Mutating a nanobody against the FAS1 domain of aurofusarin cluster protein S

The target was the FAS1 domain of aurofusarin biosynthesis cluster protein S from Gibberella zeae: PNSTAHALRTRPELSKLRRGLEATKLSESIYDTNAHVSQTIFAPTNAAFDRLGKTATKFLFSHGGRPYLRALLKYHVVANKTLFSDSYWPHGGAKLMDLSLIPNKDSHQFDLPTLHNNLTLQVESRKIHKKWHLNVLKDQVAEGKSHDSIPVSMPDVILMDGVMHFIDSIL

The starting binder was this nanobody: QLQLVESGGGLVQAGGSMRLSCAASGSFDEYVAGWHRQAPGKQRELVAAIIFGRLLYDDSVKGRFTISRDNTKNTVYLQMNSLKVEDTAVYYCARGADGDDPELYWGQGTQVTVSS

Predicted structure:
Amino acid sequence: PNSTAHALRTRPELSKLRRGLEATKLSESIYDTNAHVSQTIFAPTNAAFDRLGKTATKFLFSHGGRPYLRALLKYHVVANKTLFSDSYWPHGGAKLMDLSLIPNKDSHQFDLPTLHNNLTLQVESRKIHKKWHLNVLKDQVAEGKSHDSIPVSMPDVILMDGVMHFIDSIL
Amino acid sequence: QLQLVESGGGLVQAGGSMRLSCAASGSFDEYVAGWHRQAPGKQRELVAAIIFGRLLYDDSVKGRFTISRDNTKNTVYLQMNSLKVEDTAVYYCARGADGDDPELYWGQGTQVTVSS
Repeated sequence: PNSTAHALRTRPELSKLRRGLEATKLSESIYDTNAHVSQTIFAPTNAAFDRLGKTATKFLFSHGGRPYLRALLKYHVVANKTLFSDSYWPHGGAKLMDLSLIPNKDSHQFDLPTLHNNLTLQVESRKIHKKWHLNVLKDQVAEGKSHDSIPVSMPDVILMDGVMHFIDSIL
Repeated sequence: QLQLVESGGGLVQAGGSMRLSCAASGSFDEYVAGWHRQAPGKQRELVAAIIFGRLLYDDSVKGRFTISRDNTKNTVYLQMNSLKVEDTAVYYCARGADGDDPELYWGQGTQVTVSS
């Protein structure tokens, strides 16, 4: 399997993510295998940036937008965990899900700490018709609980230092 | 052109609270709102933001500051609790409206001074 840096350099559908990680200097920690044991990256594709629209994308890559881009991209990275799409169930001492949040045996939810330490990321792995589907549940700004569900478009891209899941929307 | 009016700054003792407001003229489709601060001798830094429905905070203000928006008043707030002397700075509101121009519109700044 390829390193995170190699995958980002060689996959054309991730070129904006690569540029963003480098422009914000997040690449310094994300590419450095000494900075983490493993990692899970919910990798926004170029299509994810296209969905933001021209103005938003142009802003994020501008000098003034760079601090905002950095904060957003940190939300896409879970350090020191490797989470596969099929409800990888590590019994190694870390509680991945509150049991009260698992409605049946074919569904698992994870509250994951991201590099953006004020926010956790909710991820759902659900088995439907013998296939596992991974969705990222996005927090909302307003009080009430409402989730935008963002399906993973290409799950389980194995890396030497973790796993990457492609998404076509920015979290 | 968007005009921003900041209010709420001033002097407060450490441990206290303060709420900053940033009202915008007119109705607009906003994709980003943020609060930045600049302490003496330092570069301006992002403190808190609302961008694409996401709340983002600098690590130094984690759990103490809350950014919020009232769309009926076209106003963005920064609630600052448990204030520290290190929070002393000029606070700037920055907001971006949808359109062809990606530039942020900035307020004039409001001084927040936290005394020990």

Residues are numbered sequentially along each chain, not by an antibody scheme. All structures and binding changes here were computed, and none was confirmed by measurement.

The site combined a largely hydrophobic helical surface, including target L52, F59, Y68, L72 and Y75, with loops around target H116 and A142. Binder V32, H36, L46, A49 and I51 surrounded target Y68, the binder's CDR2 loop ran from the helices to the target loops, and CDR3 lay beside target T55 and F59. Each mutant was made from the best design so far, the baseline, and compared with it.

The first mutant was L56V/P102S. Binder L56 had rested on target A71 and L72, and P102 on target K58 and F59. Computed binding stayed about level. The valine touched target A71 and Y75, while the serine found no steady partner. A new backbone hydrogen bond between binder G53 and target E143 may have offset the loss.

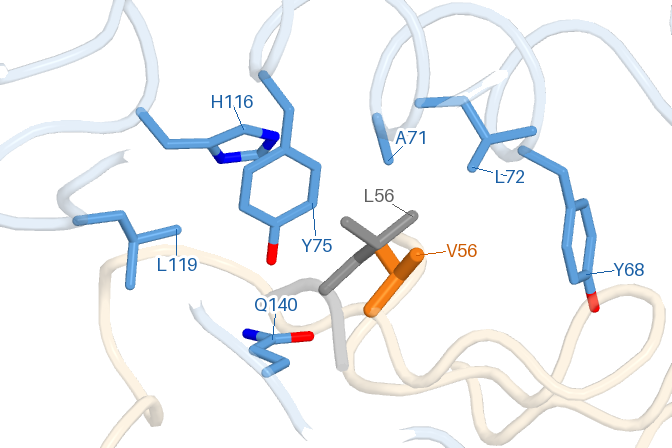
L56V near target A71, L72 and Y75, with the old side chain gray, the new one orange and target residues blue. These views use one predicted model apiece and draw its polar contacts as dashes; the text goes by what most predictions agree on, which may be fewer bonds.

In R54I/G99R, the arginine being replaced had hydrogen-bonded to target Y75 and the L171 backbone, and G99 to target T55. The calculation had no real preference. I54 lay against target L72 and L171, and R99 kept the glycine's backbone bond. Hydrophobic contact and relief from the nearby positive charge of target K138 perhaps balanced the lost hydrogen bonds.

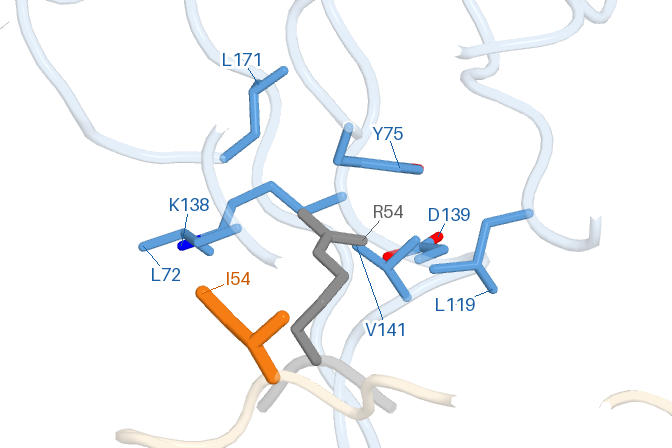
R54I among target L72, Y75, K138 and L171.

G53I/G99L replaced two glycines, one grazing target Q140 and V141, the other bonded to target T55. Computed binding went down sharply. No reliable pose emerged, so there were no new contacts to read. Since position 99 had accepted arginine, the likelier cause was a branched side chain at 53, where the backbone approached the target.

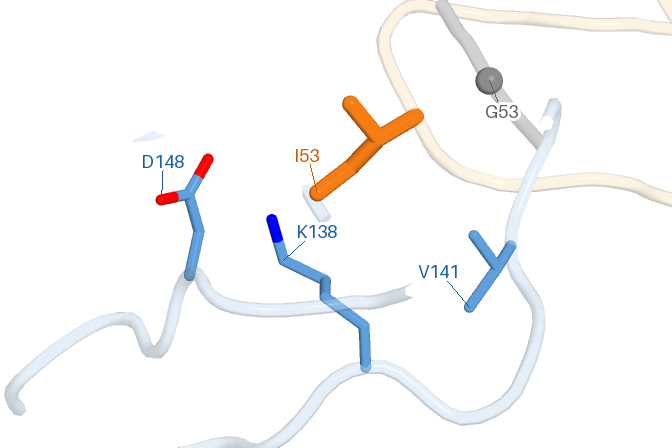
G53I with target K138, V141 and D148.

Y31M/R54G changed a tyrosine lying on target T55 and F59, and the arginine bonded to target Y75. The mutant was about equal by the score. M31 kept the tyrosine's partners and added target A56. G54 made little contact, but binder G53 gained a backbone bond to target A142. The arginine appeared dispensable.

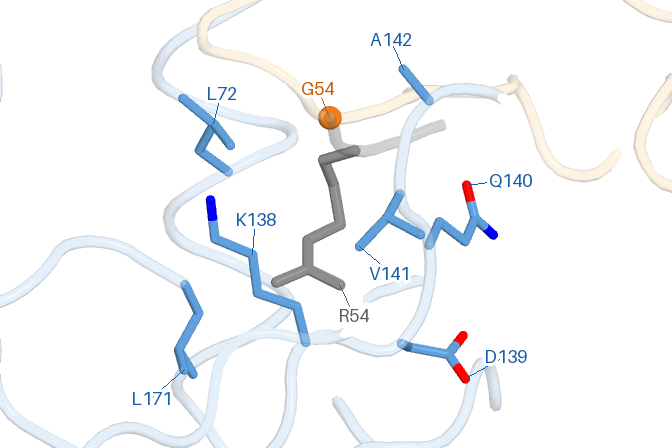
R54G beside target Q140, V141 and A142.

D98A removed a CDR3 charge that had only brushed target T55. Computed binding hardly moved. The alanine had no lasting contact, suggesting that this position contributed little to the interface.

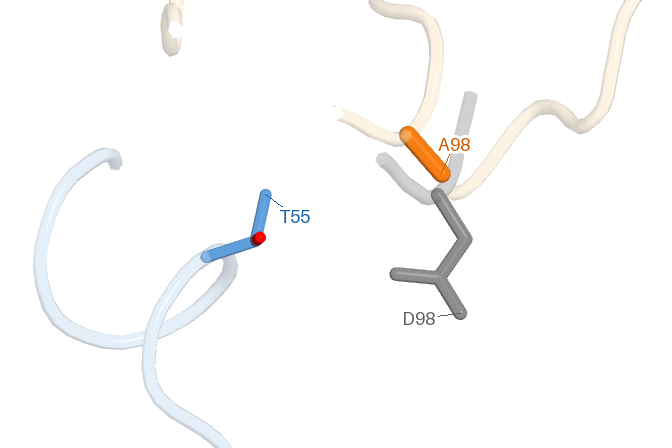
D98A near target T55.

F52W/D101N enlarged a ring seated among target L52, A56, L60 and L72, and neutralized an aspartate with no steady partner. The calculation favored the pair, which became the baseline. W52 kept those contacts except target L72, and N101 skimmed target T55. Binder I50 now met target E143, and the Y57 backbone bonded to target N117. The gain may have come from this settling of CDR2, though neither mutation could be credited alone.

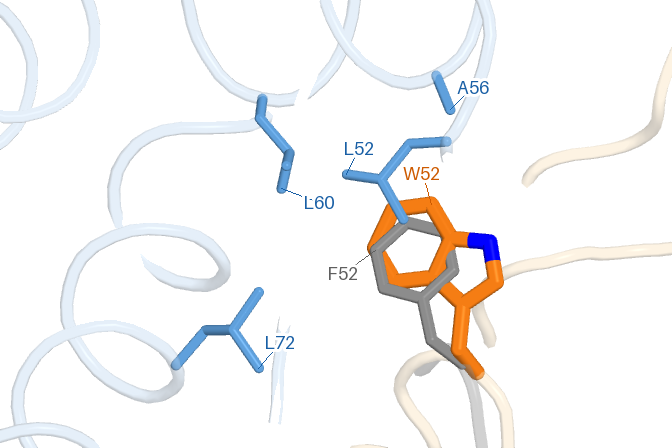
F52W among target L52, A56, L60 and L72.

Y31N/V32D altered CDR1, where Y31 had touched target A56 and F59, and V32 target F59 and Y68. The mutant was far inferior by the score and could not be placed with confidence. Burying a carboxylate against aromatic rings is costly, which made V32D a plausible cause, although losing the tyrosine could have contributed.

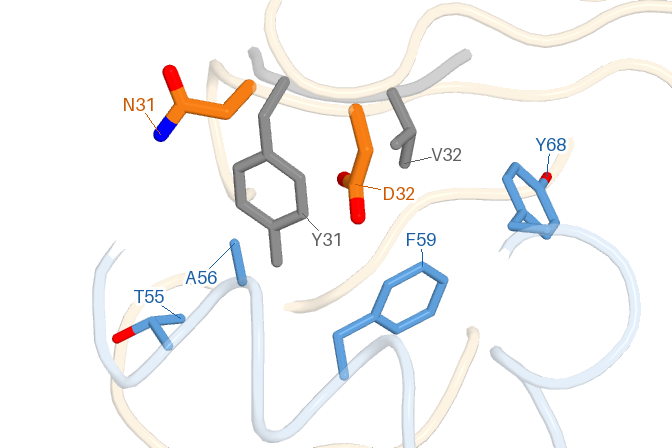
Y31N/V32D facing target A56, F59 and Y68.

Next came Y57T/L104Y. The Y57 backbone had bonded to target H116 and N117, while L104 leaned on target F59 and Y68. Computed binding went down steeply. T57 kept the backbone bonds, and Y104 even added contact with target G64 and a hydrogen bond to target Y68. However, target E143 lost its contact with binder I50 and its salt bridge to binder R69. The larger ring may have nudged the binder out of its seat.

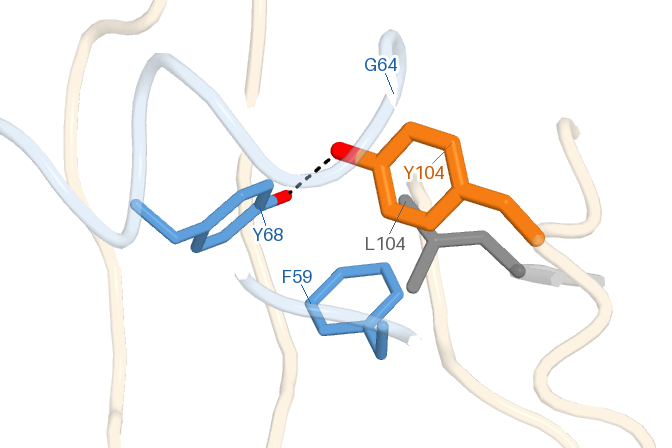
L104Y beside target F59, G64 and Y68.

Y57Q/D58L changed the same tyrosine and an aspartate that just reached target N117. The calculation rated it alongside the baseline. Q57 held the backbone bond to target H116, and L58 only grazed target A71 and H116. A residue that binds through its backbone can plausibly tolerate different side chains.

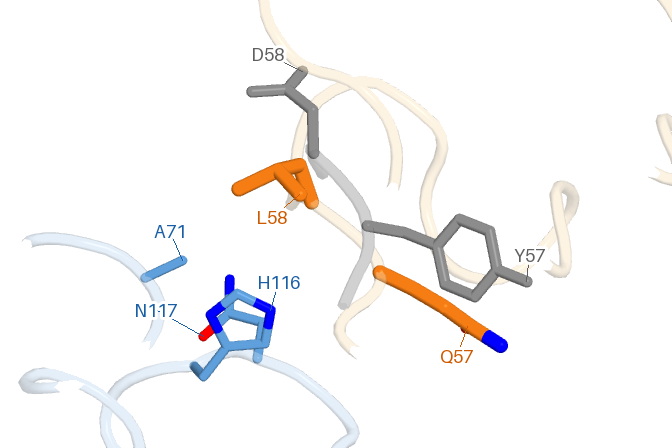
Y57Q/D58L with target A71, H116 and N117.

Before G53N/P102I, the glycine had shared a backbone bond with target E143, and the proline had covered target T55, K58 and F59. This pair was disfavored by the calculation. N53 bonded to target A142 instead and touched target K145, I102 let go of target T55, and binder W52 lost target L52 and L60. Replacing glycine and proline, which both shape loops, may have disturbed that hydrophobic fit.

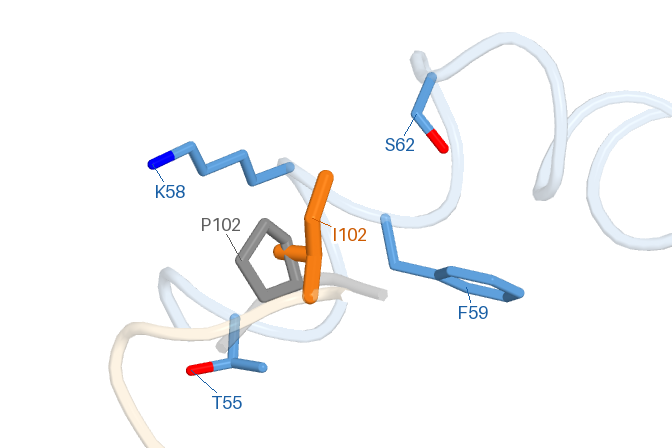
P102I near target T55, K58 and F59.

Y31E/W52I exchanged two aromatics, Y31 on target A56 and F59, and W52 on target L52, A56 and L60. Computed binding went down. The pose shifted, E31 had no stable contact, and I52 reached only target L52 and A56. Thinner hydrophobic cover from the two positions together was a likely reason.

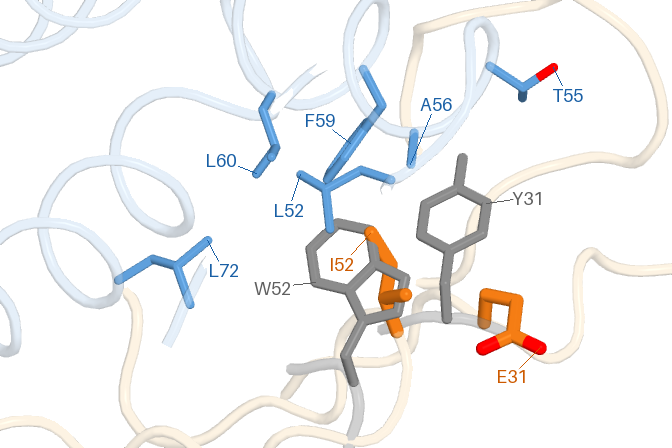
Y31E/W52I facing target L52, A56, F59 and L60.

A33W/A94L enlarged two alanines at the fringe of target Y68. The result was inferior by the score. W33 still scarcely touched that ring, while L94 met target F59 and Y68. Binder I50 and R69 again lost target E143, so the added bulk may have bought local contact at the expense of the wider fit.

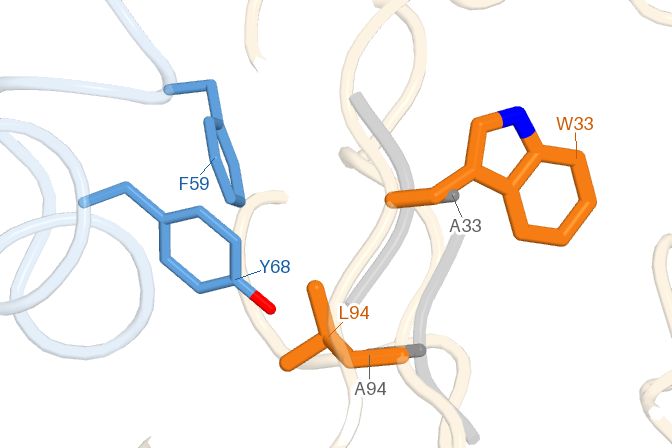
A33W/A94L near target F59 and Y68.

W52G/N101F took the ring away from target L52, A56 and L60, and replaced the asparagine skimming target T55. The calculation disfavored it. In a shifted pose, G52 made only faint contact with target L52, and F101 had no steady partner. Leaving the hydrophobic patch without a side chain at 52 was the probable cost.

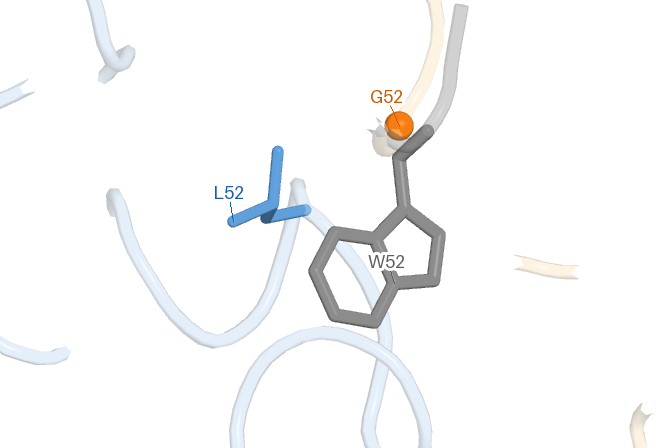
W52G near target L52, with the old binder laid onto the new pose.

In L56F/G96V, the leucine had been touching target A71 and H116, while the glycine had no regular contact. Computed binding went up, and this mutant became the baseline. F56 spanned target A71, L72, Y75 and H116, and V96 reached target F59, although binder G99 lost its bond to target T55. Both mutations added nonpolar contact, so either or both could explain the gain.

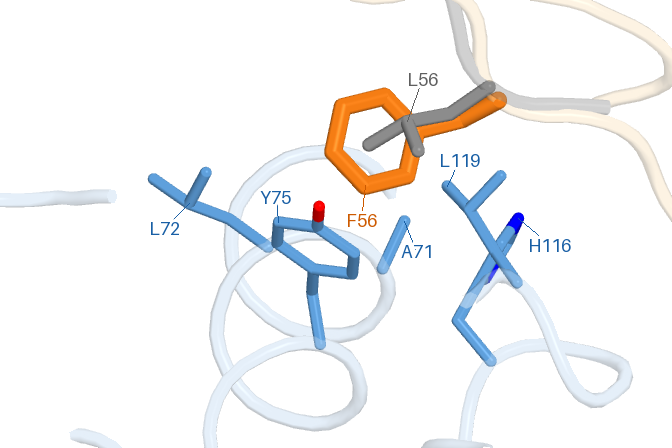
L56F among target A71, L72, Y75 and H116.

W52V/L55F changed the tryptophan on target L52, A56 and L60, and a leucine on target A142. The two designs were roughly tied by the score. V52 retained only target L52, and F55 brushed target L119. New contacts, including binder D29 on target T55 and Y31 on target A56, may have compensated. A ring at 52 was evidently not essential in this background.

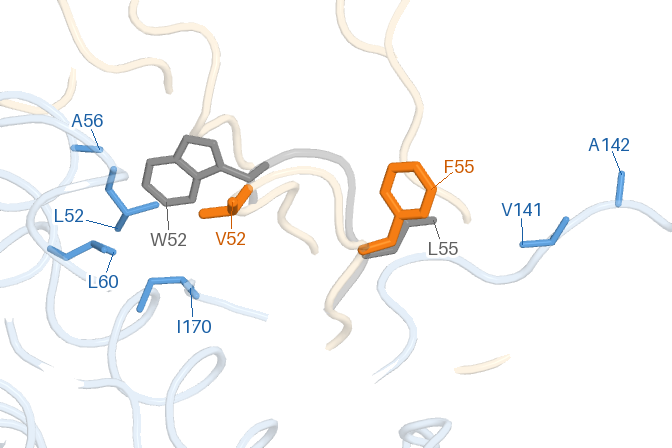
W52V/L55F with target L52, A56, L60 and A142.

W52F alone put the original residue back where tryptophan had covered target L52, A56 and L60. It was slightly favored by the calculation and became the baseline. F52 kept those partners and added target L72, suggesting that the smaller ring fitted a little better. This hinted that D101N had driven the earlier F52W/D101N gain, though the background had since changed.

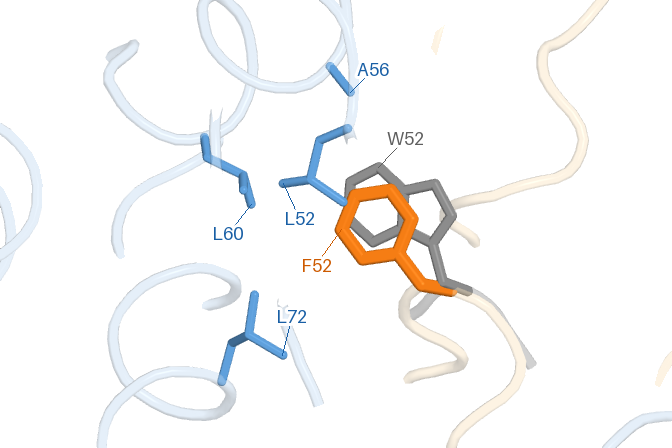
W52F among target L52, A56, L60 and L72.

Y57N/L104V replaced the tyrosine whose backbone bonded to target H116 and N117, and shortened a leucine lying on target F59, G64 and Y68. Computed binding was essentially unchanged. N57 kept the bonds, and V104 gave up only target Y68. With glutamine and asparagine both tolerated at 57, L104Y looked the likelier cause of the Y57T/L104Y drop.

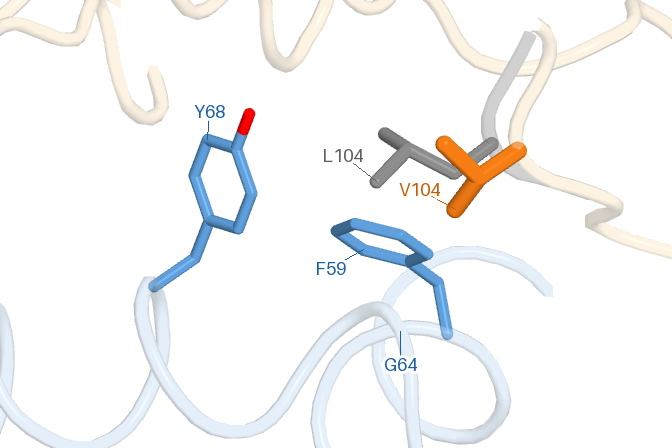
L104V beside target F59, G64 and Y68.

The best design overall carried L56F/G96V/D101N and was far superior to the start by the score: QLQLVESGGGLVQAGGSMRLSCAASGSFDEYVAGWHRQAPGKQRELVAAIIFGRLFYDDSVKGRFTISRDNTKNTVYLQMNSLKVEDTAVYYCARVADGDNPELYWGQGTQVTVSS

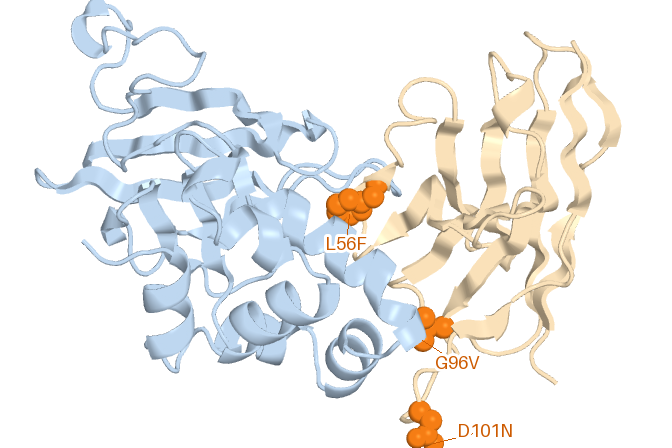
The final complex, with the target pale blue, the binder pale orange and side chains that differ from the start as orange spheres.

The predictions favored a binder that covered the target's helices with closely fitting hydrophobic side chains. Binder V32, L46, A49, I51 and L104 enclosed target Y68, with H36 supplying a hydrogen bond, while V96 and P102 helped cover target F59. Phenylalanine at binder 52 suited the patch around target L52 slightly better than tryptophan. Phenylalanine at 56, reaching target L72 and Y75, was favored together with valine at 96. Neutral asparagine at 101 was carried along but never tested alone.

Along the target loops, the modelled interface relied largely on backbone hydrogen bonds from binder G53 and Y57. Glycine remained the safest choice at 53, whereas 54, 57 and 98 allowed some variety. The calculation disfavored mutants with acidic residues at 31 or 32, no side chain at 52, or extra bulk at 53, at 104, or at 33 and 94 together. Each of those warnings came from paired mutations, so the blame on any single residue remained an inference.